Point mutations in a nanobody designed against a peptidase A2 domain

The target was a peptidase A2 domain-containing protein from the Patescibacteria group.

Target sequence: MKFRYKKYSPQVLRPVIPIEVIYESKAVPYEVLVDSGADSNIFDAQIAQILGLDLLLGKHAEVSGITGVEESMYIHNLDILVGGHLFKNVEVGFLKHMGRLGYGVVGQKGFFDLFVVKFDLKKEEIELKPR

Starting nanobody, numbered sequentially along the chain rather than by an antibody scheme: EVQLVESGGGLVQPGGSLRLSCAASGSISSIYMTAWYRQAPGKGRELVAGIGSGRSIIYADSVKGRFTISRDNAKNTLYLQMNSLRPEDTAVYYCAFWIIDSVTDLVNEYWGQGTLVTVSS

Folding the sequences together gives this model.
């Protein structure tokens, strides 16, 4: 399946793709950056609220930025729909301040282990092949 | 505080078209996401089309190429243009808005009352 890079300004293209996030029969639209440099999937905590997922019941982890400031992340399992294909029991960490980006992140664990991913900036295309 | 009013449903023959509207009124600060859902008799509610927080558009596979979602942010109105309608599109259609409270940063969820679409000859 193929997606186009999303344009943010005349000079900025990012491989942001649309997905559905699914928890207990509730499904919501979302966008995620496909980031080979991310260790895991990190979504906006507001998505957990919308899905009725109790954020604090997830496994707690501390995440440090470059500045050394630690933020709490809560790890849950949920389903995602990507290009019409359902992936069950995907591990996702939720952070409270992701909303400023306008998208979440999918990374090595929980996305790149599900897909062979091809980035083609010249065509402005990203291709996902289920493993 | 926020109310959603759906309109545009009705009875239509197979191959026909309808345009659904969902107008939001009240104190609307910032829209996080919007979507159309539908519920057919004896089935669960399913996502039909949505506009995500980054403004990406998602369609269910069953409606892709036939339905078009759009939003007029000046009027806080969500639309669903439904073309080439089929009997299996018969359902109650619901709009949903997720709106950020600018004071608390909490996302509040609002639903319309539902509008019936019947596709039959």
């Amino acid at each position: 399946m193929k997606f186009r890079y999303k344009k943010y300004s005349p000079q900025v293209l990012r491989p942001v793709i649309p997905i559905e996030v699914i928890y207990e029969s509730k499904a919501v639209p979302y966008e995620v950056l496909v980031d080979s440099g991310a260790d895991s999937n990190i979504f906006d905590a507001q998505i957990a609220q919308i899905l009725g997922l109790d954020l604090l019941l997830g496994k707690h982890a501390e995440v440090s930025g470059i500045t050394g400031v630690e933020e709490s992340m809560y790890i849950h399992n949920l389903d995602i729909l990507v290009g019409g294909h359902l992936f069950k029991n995907v591990e996702v960490g939720f952070l409270k301040h992701m909303g400023r980006l306008g998208y979440g992140v999918v990374g090595q664990k929980g996305f790149f282990d599900l897909f062979v991913v091809k980035f083609d900036l010249k065509k402005e295309e990203i291709e996902l092949k289920p493993r | 505080e926020v109310q959603l009013v759906e309109s545009g449903g009705g009875l239509v023959q197979p191959g026909g078209s309808l345009r659904l509207s969902c107008a939001a009124s009240g104190s609307i600060s910032s829209i996080y996401m919007t979507a159309w859902y539908r519920q057919a008799p004896g089935k669960g509610r399913e996502l039909v089309a949505g506009i995500g927080s980054g403004r990406s558009i998602i369609y269910a596979d069953s409606v892709k190429g036939r339905f078009t979602i759009s939003r007029d942010n000046a009027k806080n109105t969500l639309y669903l243009q439904m073309n080439s309608l089929r009997p299996e599109d018969t359902a109650v259609y619901y709009c949903a808005f997720w709106i950020i409270d600018s004071v608390t940063d909490l996302v509040n969820e609002y639903w319309g009352q539902g509008t019936l679409v019947t596709v039959s000859s």

All structures and binding outcomes described here were predicted by a model, and none was measured experimentally.

The first design carried S56V in CDR2 of the nanobody and ranked lower than the starting sequence. S56 had rested against target E31, a strand residue, and formed a hydrogen bond with it. Valine has no hydroxyl, so it would be expected to leave a hydrocarbon group beside a carboxylate that had previously had a polar partner. The model could not place the variant with confidence, so this explanation is an inference from the starting complex.

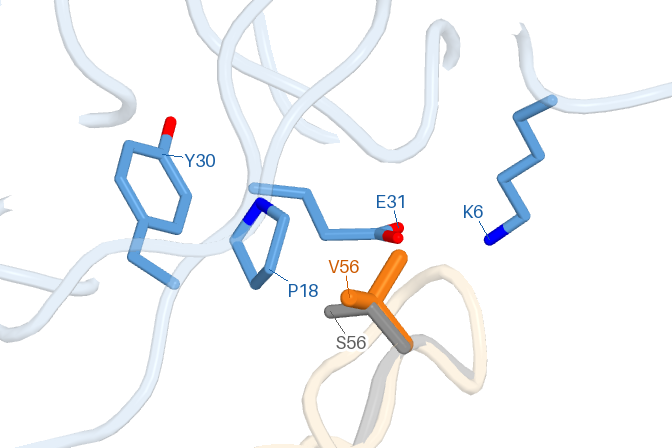
S56V overlaid on the earlier pose near target K6, P18, Y30 and E31, with the old side chain in gray, the new one in orange and target residues in blue. Each close-up shows one of several predicted models, with close polar atoms joined by dashes; only those that persist from model to model count as bonds in the text.

S56I, at the same position, was also predicted to be deleterious. Isoleucine offers more surface than valine but is equally unable to hydrogen-bond to target E31 through its side chain, and again no reliable complex emerged. Together the two substitutions suggested that this site needs a small polar residue, although they did not separate the loss of the hydroxyl from the added bulk.

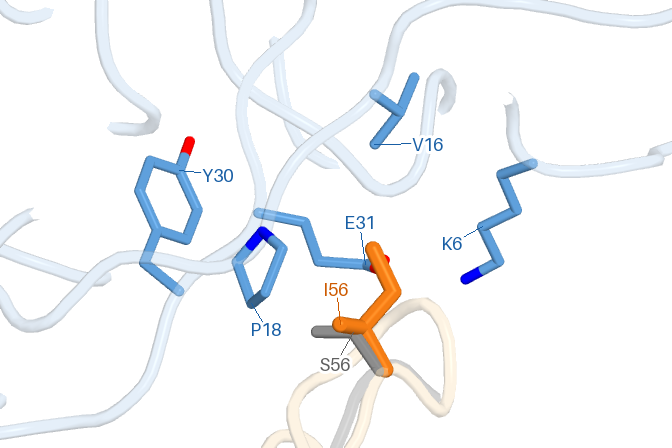
S56I overlaid on the earlier pose, with target K6, V16, P18, Y30 and E31.

With I58R, also in CDR2, computed binding went down. I58 had lain across target P18, I19, E20 and P29, a strand surface with considerable nonpolar character. An arginine might in principle pair with E20, but the variant had no dependable pose in which to look for such a bond. A long, charged side chain was probably difficult to accommodate against the two prolines.

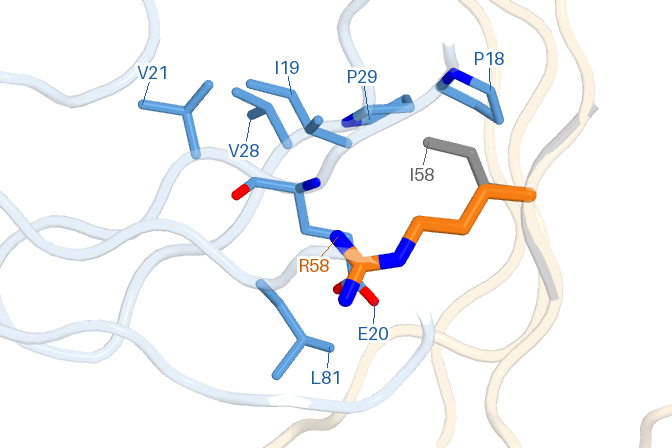
I58R overlaid on the earlier pose among target residues including P18, I19, E20 and P29.

The CDR1 mutation Y32N gave a design that was expected to be a weaker binder. Y32 had done two jobs, hydrogen-bonding to target D44 while lying against Q46, I47 and I50 of the target helix. Asparagine can form hydrogen bonds, but it is much shorter and lacks the broad face of a ring, so it probably could do neither job from this position. Its placement on the target was uncertain.

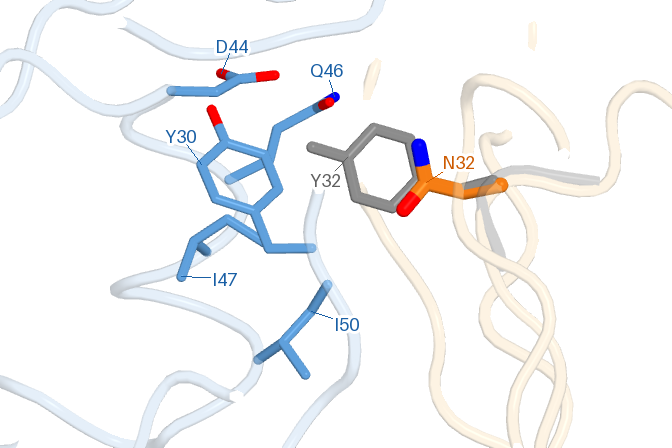
Y32N overlaid on the earlier pose beside target Y30, D44, Q46, I47 and I50.

At the next CDR1 position, M33T made the nanobody less likely to bind, by the model. M33 had contacted target P29 on the strand and I50 on the helix, bridging two nonpolar side chains. Threonine is shorter and partly polar, and plausibly left that space poorly filled, though the predicted complex was too uncertain to show this.

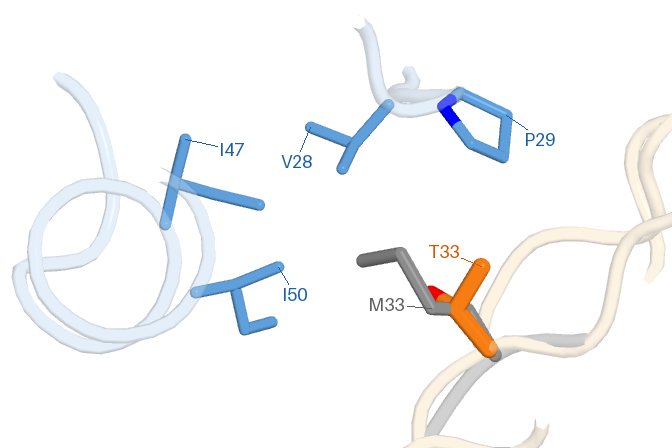
M33T overlaid on the earlier pose, with target V28, P29, I47 and I50.

G54R, in CDR2, ranked below the starting design. G54 had used its backbone to hydrogen-bond to target K6 and E31 and to the backbone of target G102. Such bonds require the loop to approach closely, which glycine permits. Arginine would add bulk here and bring a positive charge near K6, and either could explain why the model found no convincing arrangement.

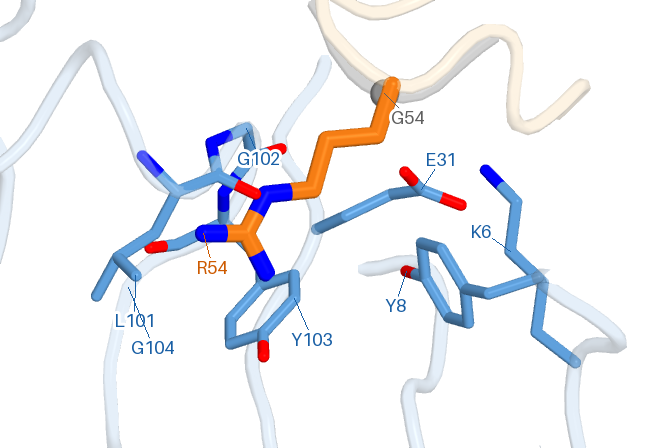
G54R overlaid on the earlier pose near target residues including K6, Y8, E31 and G102.

Computed binding also fell with G50V. In the starting complex, G50 of CDR2 had only grazed target P29. A valine could conceivably have added nonpolar contact with the proline ring, but the variant was not docked with any certainty. The slight original contact may have reflected a lack of room for a side chain.

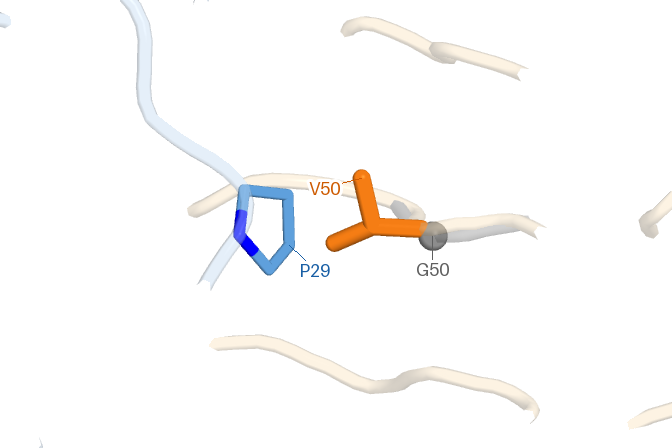
G50V overlaid on the earlier pose next to target P29.

G54S was predicted to be deleterious, and it too lacked a trustworthy pose. Serine is small and uncharged, so the size and charge of arginine could not be the whole explanation at this position. More probably, the backbone bonds to target K6, E31 and G102 depended on a loop conformation, or a closeness of approach, that favored glycine. The starting sequence remained the running best.

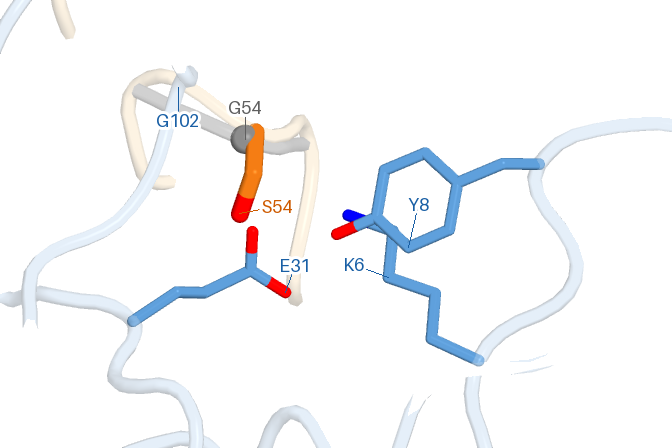
G54S overlaid on the earlier pose, with target K6, Y8, E31 and G102.

The design carrying M33L ranked far higher and became the running best. Where methionine had pressed against target P29 and I50, leucine made only light contact with V28, P29, I47 and I50. The pose also shifted, bringing nanobody A35 against target P29 and allowing nanobody S53 to hydrogen-bond to the backbone of target G102. The leucine's own contacts did not account for so large a gain. One reading, consistent with the threonine result, is that the site needs a fully nonpolar side chain of adequate size, and that the compact shape of leucine let the surrounding residues settle more favorably.

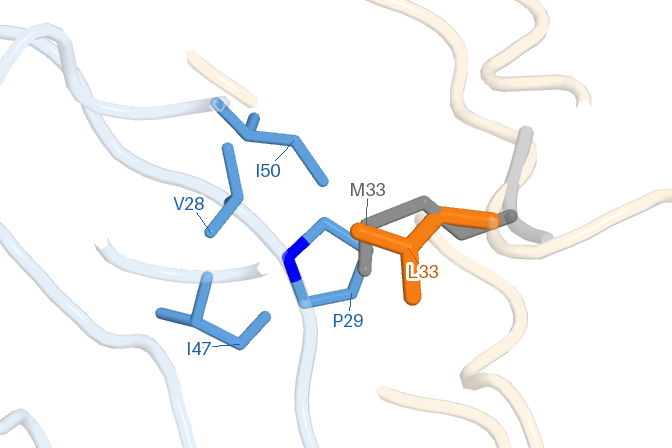
M33L with target V28, P29, I47 and I50.

Added to this background, I58V was predicted to be beneficial, and the running best became M33L+I58V. Valine kept the contacts with target E20 and P29 but gave up those that isoleucine had made with P18 and I19. Meanwhile, nanobody L33 came into firmer contact with target V28 and P29. Removing a methyl group may have let the nanobody sit closer to the strand. Taken with the arginine result, this pointed to a preference for a short nonpolar side chain at position 58.

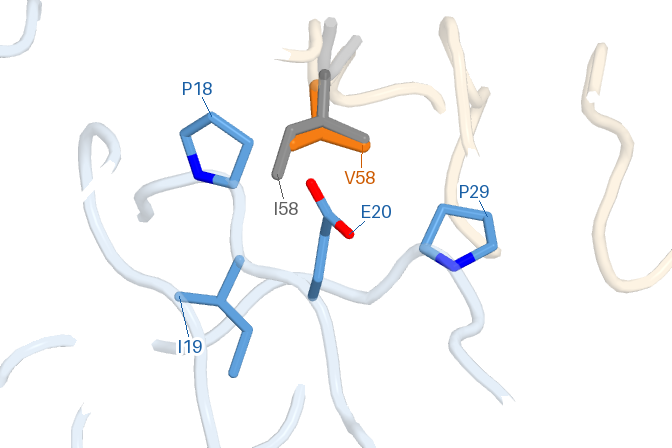
I58V with target P18, I19, E20 and P29.

Y32V sent computed binding sharply down from the running best, and the model no longer settled on a credible complex. Valine is nonpolar, but it cannot hydrogen-bond to target D44 and would cover much less of Q46, I47 and I50 than tyrosine. Since neither a small polar nor a small nonpolar residue had replaced Y32 successfully, the position appeared to need the reach of the ring, perhaps together with its hydroxyl.

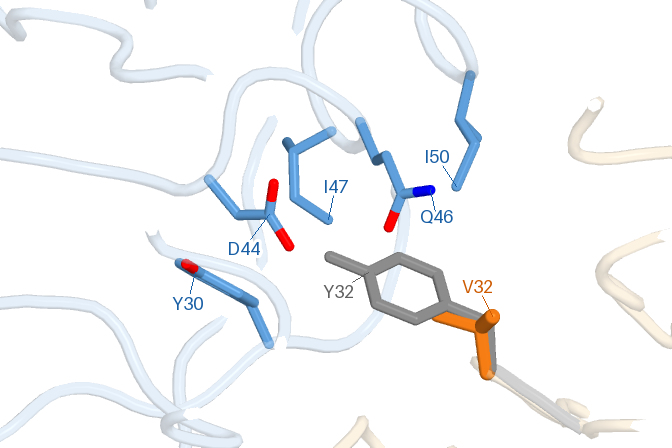
Y32V overlaid on the earlier pose beside target Y30, D44, Q46, I47 and I50.

The CDR2 mutation I51R yielded a design expected to be a weaker binder than the running best. Isoleucine and arginine both made only marginal contact with target P29, but nanobody L33 lost its contact with target V28. The effect therefore seemed indirect. Position 51 usually points into the body of a nanobody, where a charged side chain could disturb the support for the binding loops.

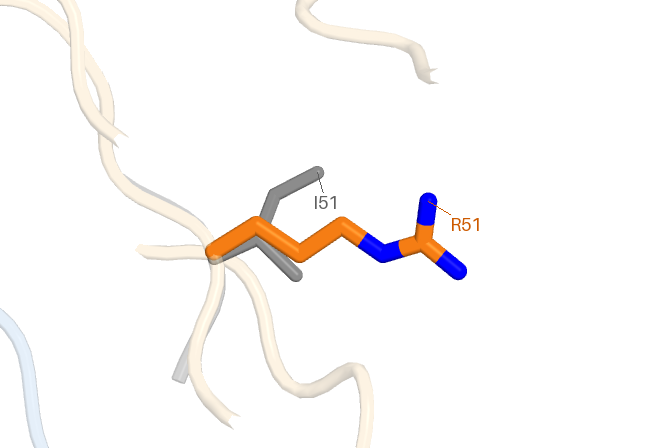
I51R, with no target residue near enough to be drawn.

G52T, also in CDR2, ranked higher and was carried forward, making M33L+G52T+I58V the running best. Glycine had only brushed target P29 and E31, whereas threonine lay against P29, Y30 and E31 and hydrogen-bonded to E31. Its methyl and hydroxyl groups suit a stretch of strand that presents a proline ring close to a carboxylate. These gains apparently outweighed the losses elsewhere, namely the contacts of nanobody L33 with target V28 and of nanobody A35 with target P29, and the hydrogen bond from nanobody S53 to target G102.

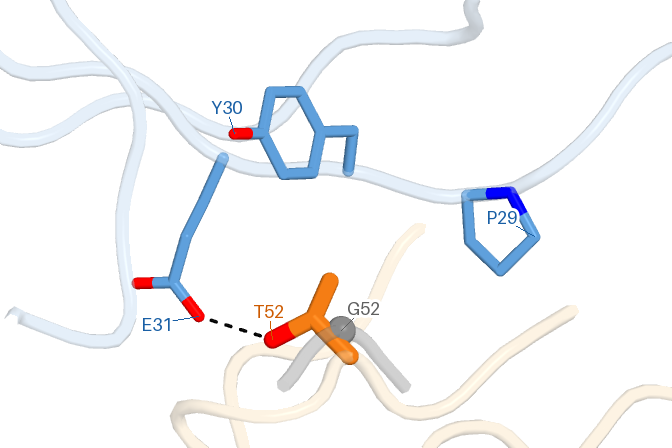
G52T with target P29, Y30 and E31.

With G50S, the nanobody was far less likely to bind, by the model, than the running best. Serine made fuller contact with target P29 than glycine had, and nanobody L106 gained a contact with target Q49. However, nanobody T52 lost its contacts with target P29 and Y30, and the backbone of nanobody G54 lost its hydrogen bond to target E31. Even a small side chain at position 50 seemed to prop the rest of CDR2 away from the strand, which would also explain the earlier valine result.

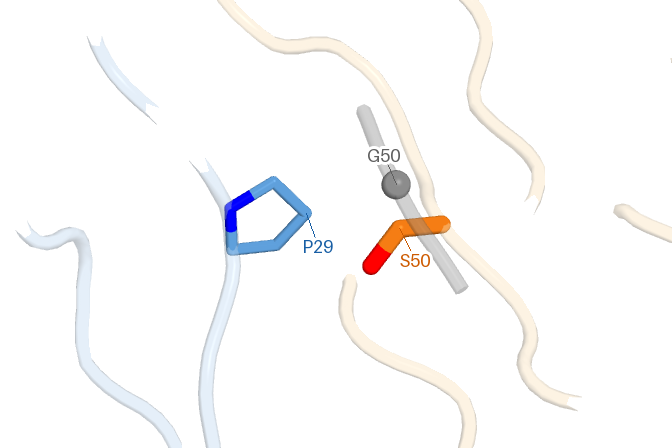
G50S next to target P29.

R55K was predicted to be neutral, and the running best was retained. Both arginine and lysine at this CDR2 position lay at the fringe of target K6 and E31. The exchange preserved the positive charge and involved no substantial contact, so it probably altered little that mattered to the interface.

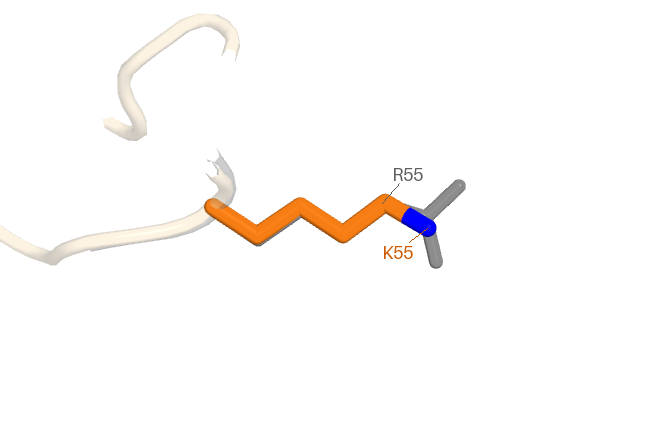
R55K, with no target residue close enough to be shown.

The CDR3 mutation D105I left computed binding about the same and was not carried forward. D105 had hydrogen-bonded to target Q46 through its backbone, whereas isoleucine made only a faint contact with that residue. Neither this bond nor the acidic side chain appeared to be essential, and the nonpolar replacement brought no evident benefit.

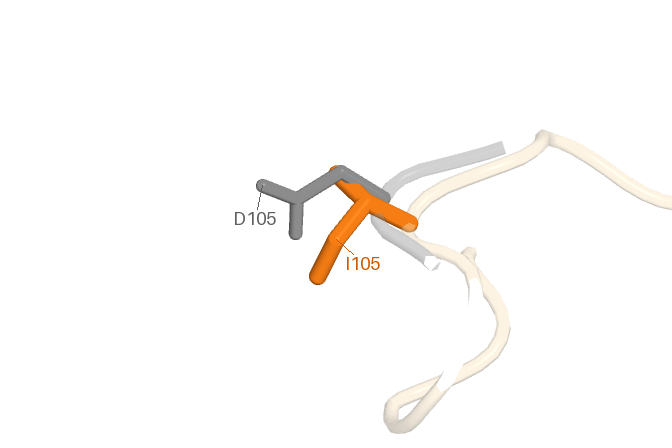
D105I, with no target residue within drawing distance.

The best design overall was M33L+G52T+I58V, which ranked far higher than the starting nanobody and had a confidently predicted interface.

Final sequence: EVQLVESGGGLVQPGGSLRLSCAASGSISSIYLTAWYRQAPGKGRELVAGITSGRSIVYADSVKGRFTISRDNAKNTLYLQMNSLRPEDTAVYYCAFWIIDSVTDLVNEYWGQGTLVTVSS

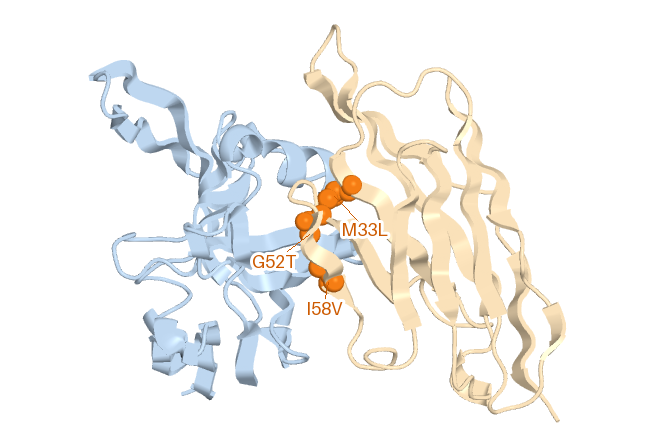
The final complex, with the target in pale blue, the nanobody in pale orange and the side chains changed by M33L+G52T+I58V as orange spheres.

The predictions favored a binder that fits closely along the target strand around P29 and E31 while also covering the neighboring helix. Around target P29, they preferred nonpolar side chains of moderate size, with leucine at nanobody position 33 and valine at 58. At target E31, they preferred small hydroxyl-bearing residues, with threonine at 52 and serine at 56, the latter also bonding to target K6 in the final complex. Glycine was favored at 50, apparently to leave room for P29, and at 54, whose backbone bonded to K6 and E31. Tyrosine at 32 linked target D44 to the helix residues Q46, I47 and I50.

Other contacts were present in both the starting and final complexes but were not tested by mutation. Framework Y37 bonded to the backbone of target A27, and framework L47 lay against target E20 and P29. In CDR3, W98 and V107 contacted the helix, and E109 formed a salt bridge with target K26. Nanobody positions 55 and 105 each tolerated the one substitution tried. The predictions argued against adding side chains at 50 or 54, shrinking Y32, placing threonine at 33, making 56 nonpolar, or introducing arginine at 51 or 58.